Shaping a nanobody against a Chloroflexota thioredoxin family protein

The binder, a nanobody, covers a patch of loops and adjoining helix on a thioredoxin family protein from Chloroflexota. Every structure here is a model, and every effect on binding comes from calculation rather than experiment.

Target sequence: MALLQVVVAQHCPFCRDAEELARRARTWFPDLNIEILDLEADGAVKPDAVAAVPTFLLDGRVLALGNPRAEDLRRRLARRLAARCRGGGAHATYDPRDRS

Starting binder: QVQLQESGGGLVQPGGSLRLSCAASGSTTIFDFMGWYRQAPGKQRELVAAINKGGSTKYADSVKGRFTISRDNAKNTVYLQMNSLKPEDTAVYYCTAFDFGLKALYWGQGTQVTVSS

Structure prediction before any mutation:
């Protein structure tokens, strides 16, 4: 099951919009898990690839910096999730035919 | 230590303009974002405008089309051009800056903007 993470910080003016955008992504891809990573939470681990807030990560890799347009985010997600299913990437563990 | 110093506030008539500046000292980092909040008497502090290090901006709906935020990374300074000022814009304006590496949010002392005839 794919994981979309949004890296945020307290008082970040752009981060509420990022959280709303992530919630919209769940409606496009119902199997998508969503996590909010607050850099200022106790025990928070800053991902090495992240240098700004907000940052979107899919399965630990940067998907978007800042807030993309919803249409662009949907397209990037569809592309990355399709690659997981085809076995063309390192994460191809899912075959849609097995679900039926 | 990082200090933020606002300037450019004052008294202006409705329809007038002001330009706020906020210079950061005590750091050479490029802040992840810089911005302006305001607080009127008896109200909660609210976001006015923000700009990230890539130049993307966000504005409160009440100021869109009238206010413009910009930054000069070489001077470590953020600006707020305020046009078509209204009495409702009267507030103390606070500068902010966020250092991503230190996870630190800094605030200025505030500058008063008063729009009154």
């Amino acid at each position: 099951m794919a994981l979309l993470q949004v890296v945020v910080a307290q008082h970040c003016p752009f981060c509420r919009d990022a959280e709303e955008l992530a919630r919209r992504a769940r409606t496009w891809f119902p199997d998508l898990n969503i996590e909010i990573l607050d850099l200022e939470a106790d025990g928070a681990v800053k991902p090495d690839a992240v240098a700004a807030v907000p940052t979107f990560l899919l399965d630990g890799r940067v998907l978007a910096l800042g807030n993309p347009r919803a249409e662009d985010l949907r397209r990037r997600l569809a592309r990355r999730l399709a690659a997981r299913c085809r076995g063309g990437g390192a994460h191809a563990t899912y075959d849609p035919r097995d679900r039926s | 230590q990082v200090q933020l110093q606002e300037s450019g506030g004052g008294l202006v008539q409705p329809g007038g303009s002001l330009r706020l500046s906020c210079a950061a000292s005590g750091s050479t980092t490029i802040f992840d974002f810089m911005g302006w909040y305001r607080q009127a008497p008896g109200k909660q502090r609210e976001l006015v405008a923000a700009i990230n290090k890539g130049g993307s901006t966000k504005y409160a709906d009440s100021v869109k089309g009238r206010f413009t935020i910009s930054r000069d990374n070489a001077k470590n300074t953020v600006y707020l051009q305020m046009n078509s000022l209204k009495p409702e814009d009267t507030a103390v304006y606070y500068c902010t800056a966020f250092d991503f590496g230190l996870k630190a949010l800094y605030w200025g002392q505030g500058t008063q903007v008063t729009v009154s005839s």

Residues are numbered sequentially along each chain, without an antibody scheme. The target's patch includes Ala9, His11 to Phe14, Asp17, Leu39, Glu40, Lys46 and Val50 to Val53. Mutations are always in the binder, and each variant is built on and compared with the baseline, the best design so far.

The first variant has arginine in place of Asp32 and valine in place of Lys103. Asp32, in CDR1, touches the target's Ala52 and hydrogen-bonds to its Val53 backbone; Lys103, in CDR3, rests on Leu39. Does this variant retain, exceed or fall short of the baseline's binding?

Prediction: It falls far short. No reliable bound structure emerges. Long, positive arginine may not suit aspartate's place, but the two effects cannot be separated.

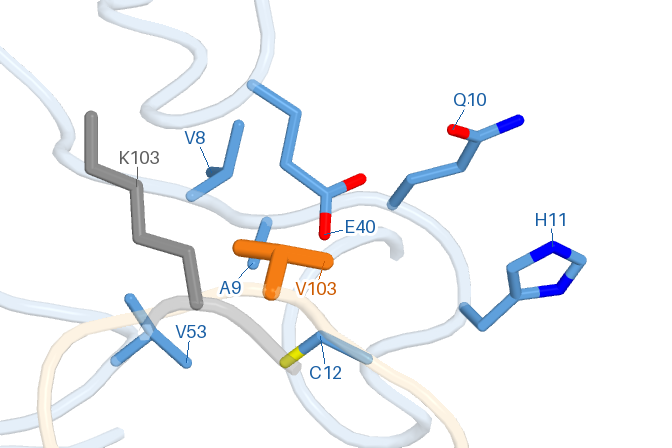
Valine in place of Lys103, overlaid on the baseline pose near the target's Ala9, His11 and Glu40, with the old side chain gray, the new orange and target residues blue. In every panel, a dashed line is a polar contact in that particular model; the discussion ignores those that don't recur across predictions.

Lys53, in CDR2, hydrogen-bonds to the target's Ala51 backbone. Would serine in place of Lys53 leave the binder binding any differently?

Prediction: Yes, more weakly. Serine makes no lasting contact, probably being too short, and the binder's Lys103 also leaves Leu39.

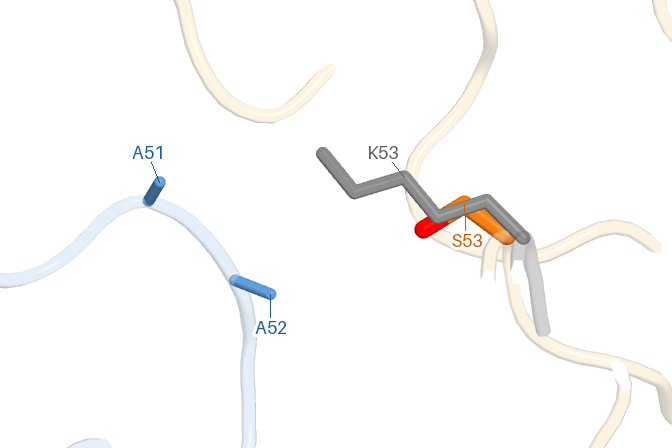
Serine in place of Lys53, with the target's Ala51 and Ala52.

Lys58, in CDR2, lies against the target's Pro13 and Phe14 near Arg16, hydrogen-bonds to the Pro13 backbone and forms a salt bridge with Asp17. Could aspartate in place of Lys58, with asparagine in place of Val53's partner Asp32, cost the binder some grip?

Prediction: Yes, the grip loosens greatly. The model finds no convincing placement. Aspartate facing Asp17 would turn attraction into repulsion, a plausible contributor.

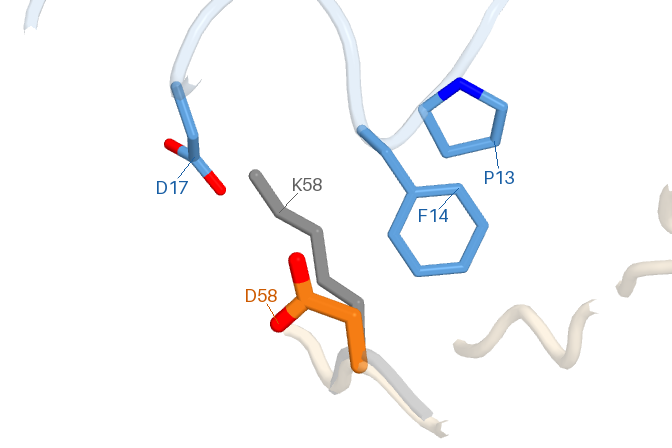
Aspartate in place of Lys58, overlaid on the baseline pose by the target's Pro13, Phe14 and Asp17.

Would asparagine in place of Asp32 alone, against the target's Ala52 and Val53, hurt the grip?

Prediction: No, binding should hold about steady. Similarly shaped asparagine keeps the hydrogen bond and packs against both residues. This points to Asp58 as the previous variant's main problem. The baseline stays.

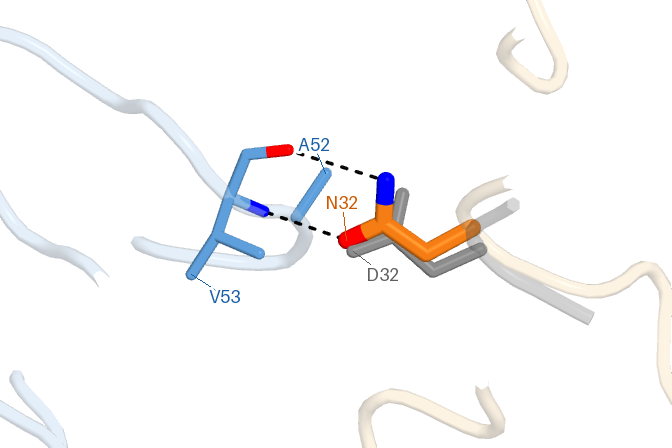
Asparagine in place of Asp32, with the target's Ala52 and Val53.

Ile51, in CDR2, only grazes the target's Phe14. How would leucine in place of Ile51 affect the bound state?

Prediction: It is strongly destabilised. No dependable pose remains. The contacts do not explain this; the altered branching may disturb the binder's own packing.

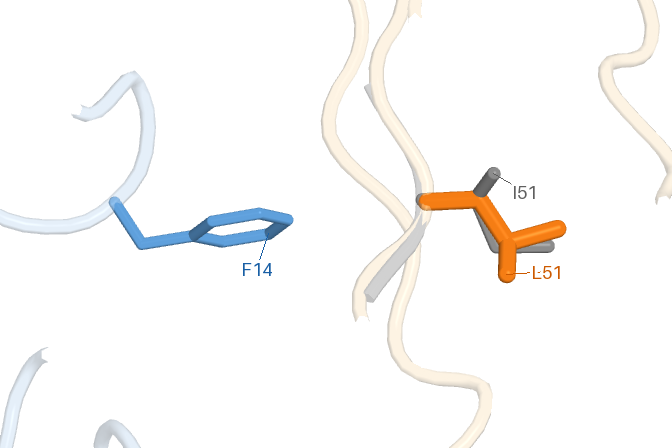
Leucine in place of Ile51, overlaid on the baseline pose by the target's Phe14.

Ser56 also just brushes the target's Phe14. Would threonine in place of Ser56, with alanine in place of the hydrogen-bonding Asp32, likely compromise the hold?

Prediction: Yes, severely. The binder's position becomes uncertain. Alanine's side chain cannot hydrogen-bond to Val53, though threonine may share the blame.

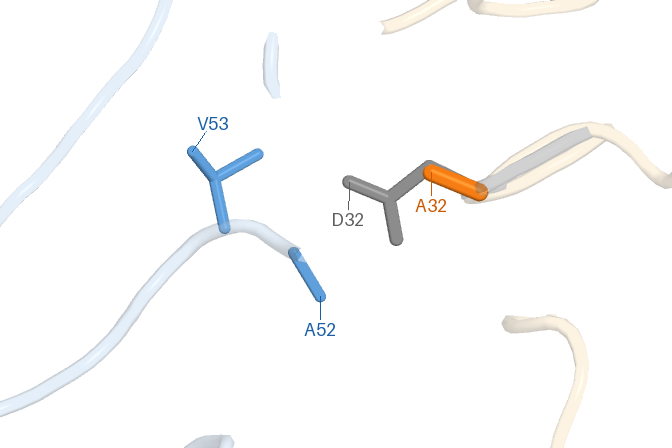
Alanine in place of Asp32, overlaid on the baseline pose by the target's Ala52 and Val53.

Phe98, in CDR3, packs against the target's Ala9 and Val53. With serine in place of Phe98, is the baseline's binding retained, exceeded or reduced?

Prediction: It is greatly reduced. No credible complex forms in the model, probably because small, polar serine leaves these nonpolar residues uncovered.

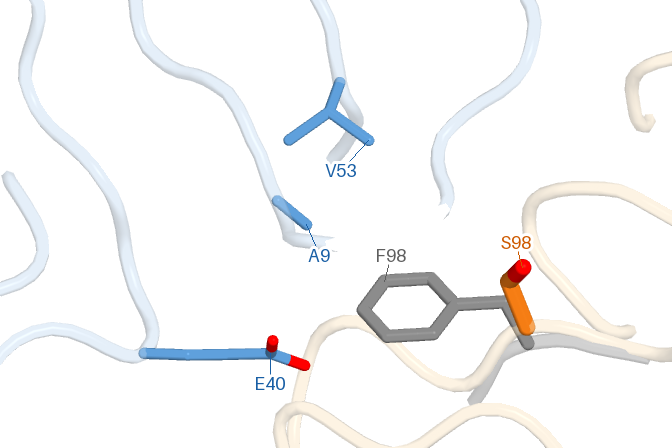
Serine in place of Phe98, overlaid on the baseline pose by the target's Ala9, Glu40 and Val53.

Phe100, in CDR3, touches the target's Leu39, Lys46 and Val50 to Val53. Would isoleucine in place of Phe100, with serine in place of Ala51's partner Lys53, change binding?

Prediction: Yes, it binds more strongly. Isoleucine keeps Leu39, Lys46, Ala51 and Ala52, serine again has no stable partner, and the binder's Trp107 reaches His11. Since Ser53 alone was unfavourable, a better fit by compact isoleucine is plausible, though untested separately. Both mutations enter the baseline.

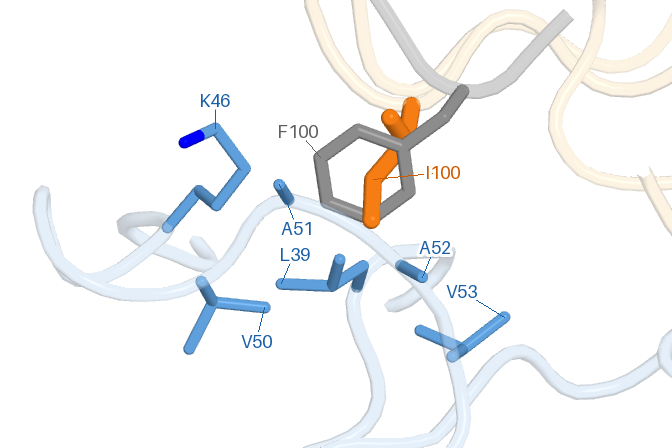
Isoleucine in place of Phe100, with the target's Leu39, Lys46 and Val50 to Val53.

Asp32 still meets the target's Ala52 and Val53. Could asparagine in place of Asp32 cost this new baseline some grip?

Prediction: Yes, the grip loosens. The hydrogen bond survives, but the binder's neighbouring Phe33 loses His11 and Val53. A previously neutral mutation apparently depends on its surroundings.

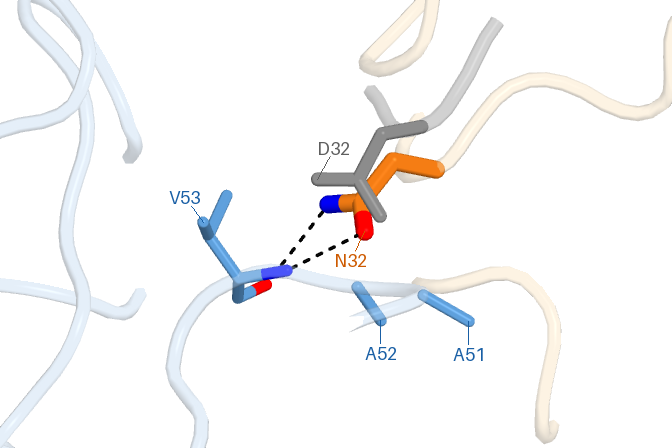
Asparagine in place of Asp32, with the target's Ala51, Ala52 and Val53.

Lys103 now touches the target's Leu39 and hydrogen-bonds to its Ala44 backbone. Would valine in place of Lys103 hurt the grip?

Prediction: No, it would improve it. Valine packs against Leu39 and Lys46, although the hydrogen bond goes and the binder's Ile100 leaves Leu39. Nonpolar packing without a positive charge near Lys46 may be the advantage. Val103 joins the baseline, and its success casts suspicion on Arg32 in the first variant.

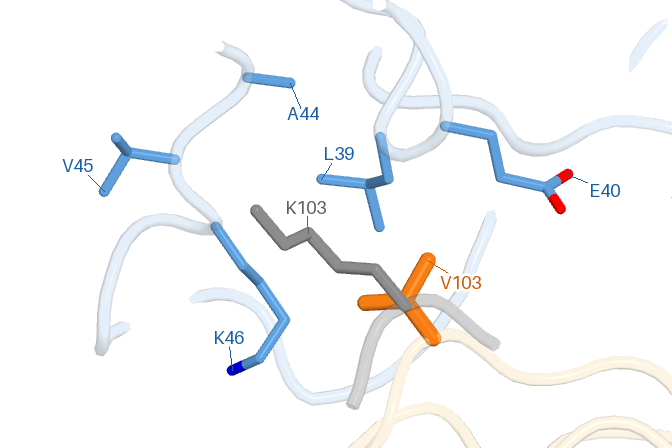
Valine in place of Lys103, with the target's Leu39, Glu40, Ala44 and Lys46.

Phe98 covers the target's Ala9 and Val53, and Ile100 its Lys46, Ala51 and Ala52. What do methionine in place of Phe98 and tyrosine in place of Ile100 do to the bound state?

Prediction: They greatly destabilise it. The model settles on no trustworthy arrangement. Flexible methionine may replace a flat ring poorly, and tyrosine may be too bulky.

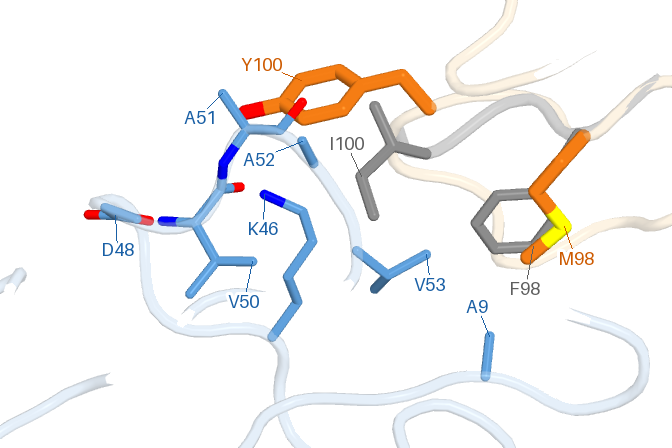
Methionine in place of Phe98 and tyrosine in place of Ile100, overlaid on the baseline pose by the target's Ala9, Lys46 and Val50 to Val53.

Lys58 lies on the target's Pro13 and Phe14 and pairs with Asp17. Would tyrosine in place of Lys58 likely compromise the hold?

Prediction: Yes, severely. No clear binding pose remains. Like aspartate, tyrosine cannot form the salt bridge, suggesting that positive charge matters here.

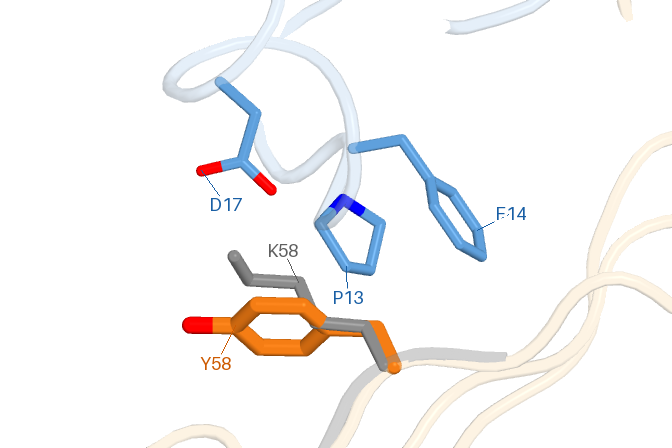
Tyrosine in place of Lys58, overlaid on the baseline pose by the target's Pro13, Phe14 and Asp17.

Ser56 skims the target's Phe14, and Leu105, in CDR3, packs against His11. Do arginine in place of Ser56 and threonine in place of Leu105 retain, exceed or fall short of the baseline's binding?

Prediction: They exceed it. Threonine hydrogen-bonds to Glu40, arginine still hardly meets Phe14, and the binder's Lys58 regains its bond to the Pro13 backbone. These polar contacts may explain the gain, but neither mutation is tested alone. Both are carried forward.

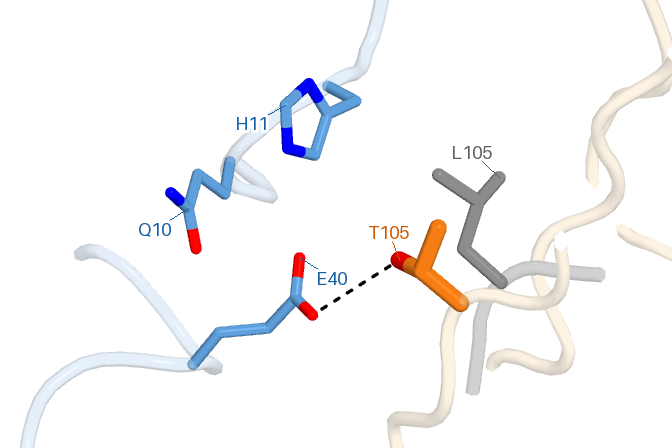
Threonine in place of Leu105, with the target's Gln10, His11 and Glu40.

Would tryptophan in place of Phe98, over the target's Ala9 and Val53, leave the binder binding any differently?

Prediction: Yes, much more weakly. Tryptophan keeps both contacts and adds Glu40, while the binder's Phe33 gains Phe14. Extra contacts do not explain a loss; perhaps the larger ring fits awkwardly.

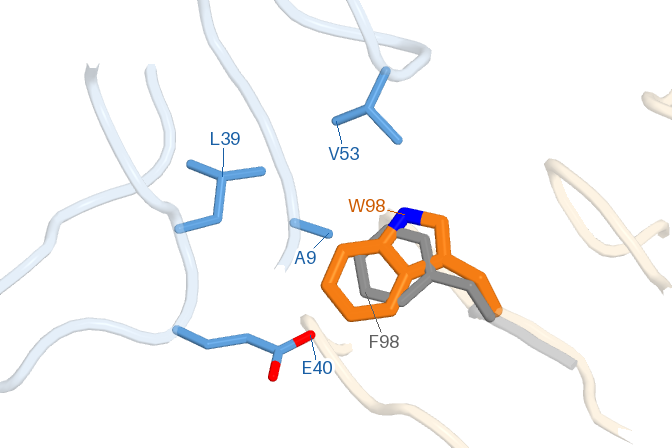
Tryptophan in place of Phe98, with the target's Ala9, Leu39, Glu40 and Val53.

Phe33, in CDR1, covers the target's His11, Cys12, Pro13 and Val53, while Phe98 covers Ala9 and Val53. Could serine in place of both Phe33 and Phe98 cost some grip?

Prediction: Yes, a great deal. The complex cannot be modelled with confidence, probably because much nonpolar packing disappears. Ser98 was already damaging alone, so Phe33's share is unknown.

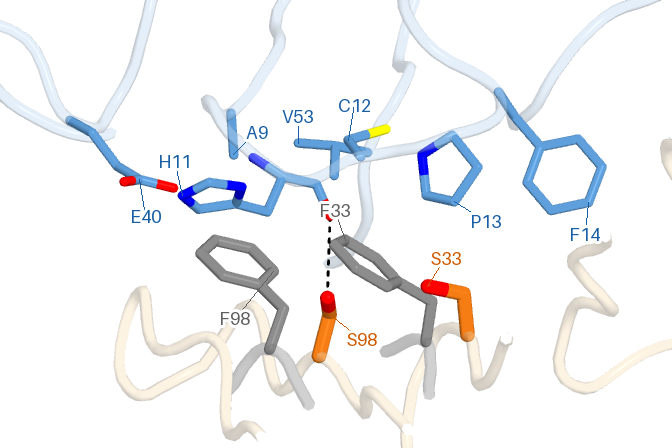
Serine in place of Phe33 and Phe98, overlaid on the baseline pose by the target's Ala9, His11 to Phe14 and Val53.

Ile100 meets the target's Lys46, Ala51 and Ala52, and Val103 its Leu39, Glu40 and Lys46. Would tyrosine in place of Ile100 and alanine in place of Val103 hurt the grip?

Prediction: Yes, they would weaken binding. Tyrosine adds Leu39, Val50 and Val53 and hydrogen-bonds to the Val50 backbone, but alanine keeps only Leu39. The binder's Phe33 and Thr105 also gain contacts. Lost valine packing or tyrosine's bulk may outweigh these additions.

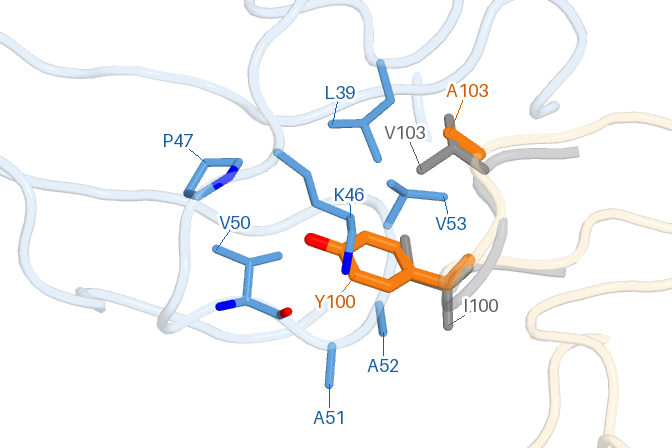
Tyrosine in place of Ile100 and alanine in place of Val103, with the target's Leu39, Lys46 and Val50 to Val53.

Asn52, in CDR2, rests on the target's Phe14. How would tyrosine in place of Asn52, with asparagine in place of Ile100 beside Lys46, Ala51 and Ala52, affect the bound state?

Prediction: It is strongly destabilised. Tyrosine adds Pro13 and a hydrogen bond to the Val53 backbone. Asparagine bonds to the Ala51 backbone but loses Lys46, and the binder's Ala50 leaves Phe14. The new bonds may not repay the lost nonpolar packing.

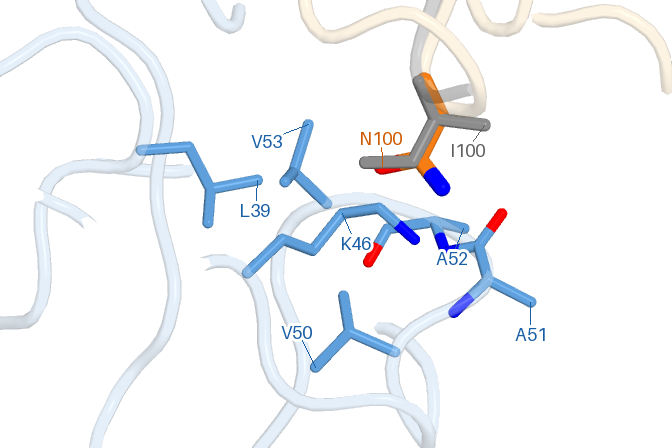
Asparagine in place of Ile100, with the target's Leu39, Lys46, Ala51 and Ala52.

The best design carries Ser53, Arg56, Ile100, Val103 and Thr105. It is predicted to bind far better than the start, through a confidently modelled interface.

Final binder: QVQLQESGGGLVQPGGSLRLSCAASGSTTIFDFMGWYRQAPGKQRELVAAINSGGRTKYADSVKGRFTISRDNAKNTVYLQMNSLKPEDTAVYYCTAFDIGLVATYWGQGTQVTVSS

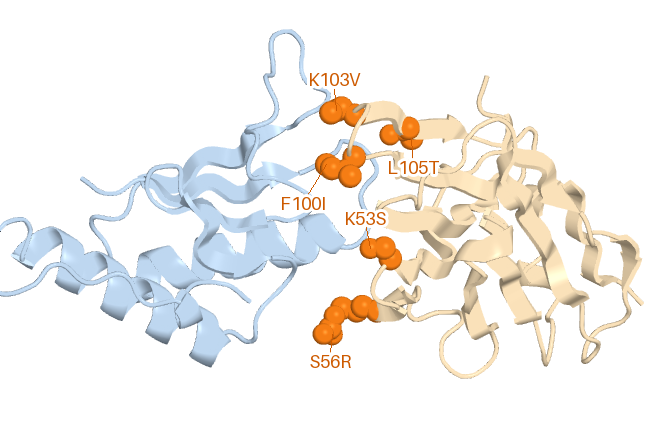
The final complex, with the target pale blue, the binder pale orange and side chains that differ from the start as orange spheres.

For this target, the predictions favor a nonpolar centre with well-placed polar contacts around it. Keep the binder's Phe98 over the target's Ala9 and Val53, where both smaller and larger replacements fare poorly, and Phe33 across His11 to Pro13. Keep Lys58 for Asp17, and Asp32 for the Val53 backbone. Branched nonpolar side chains, Ile100 and Val103, suit the surface around Leu39, Lys46, Ala51 and Ala52, while Thr105, adopted alongside Arg56, offers Glu40 a hydroxyl. Framework residues complete the cover, with Leu47 on Pro13, and Tyr37 and Trp107 at His11.

The predictions argue against removing the positive charge at binder position 58, altering Ile51 even conservatively, or adding bulk merely to gain contacts.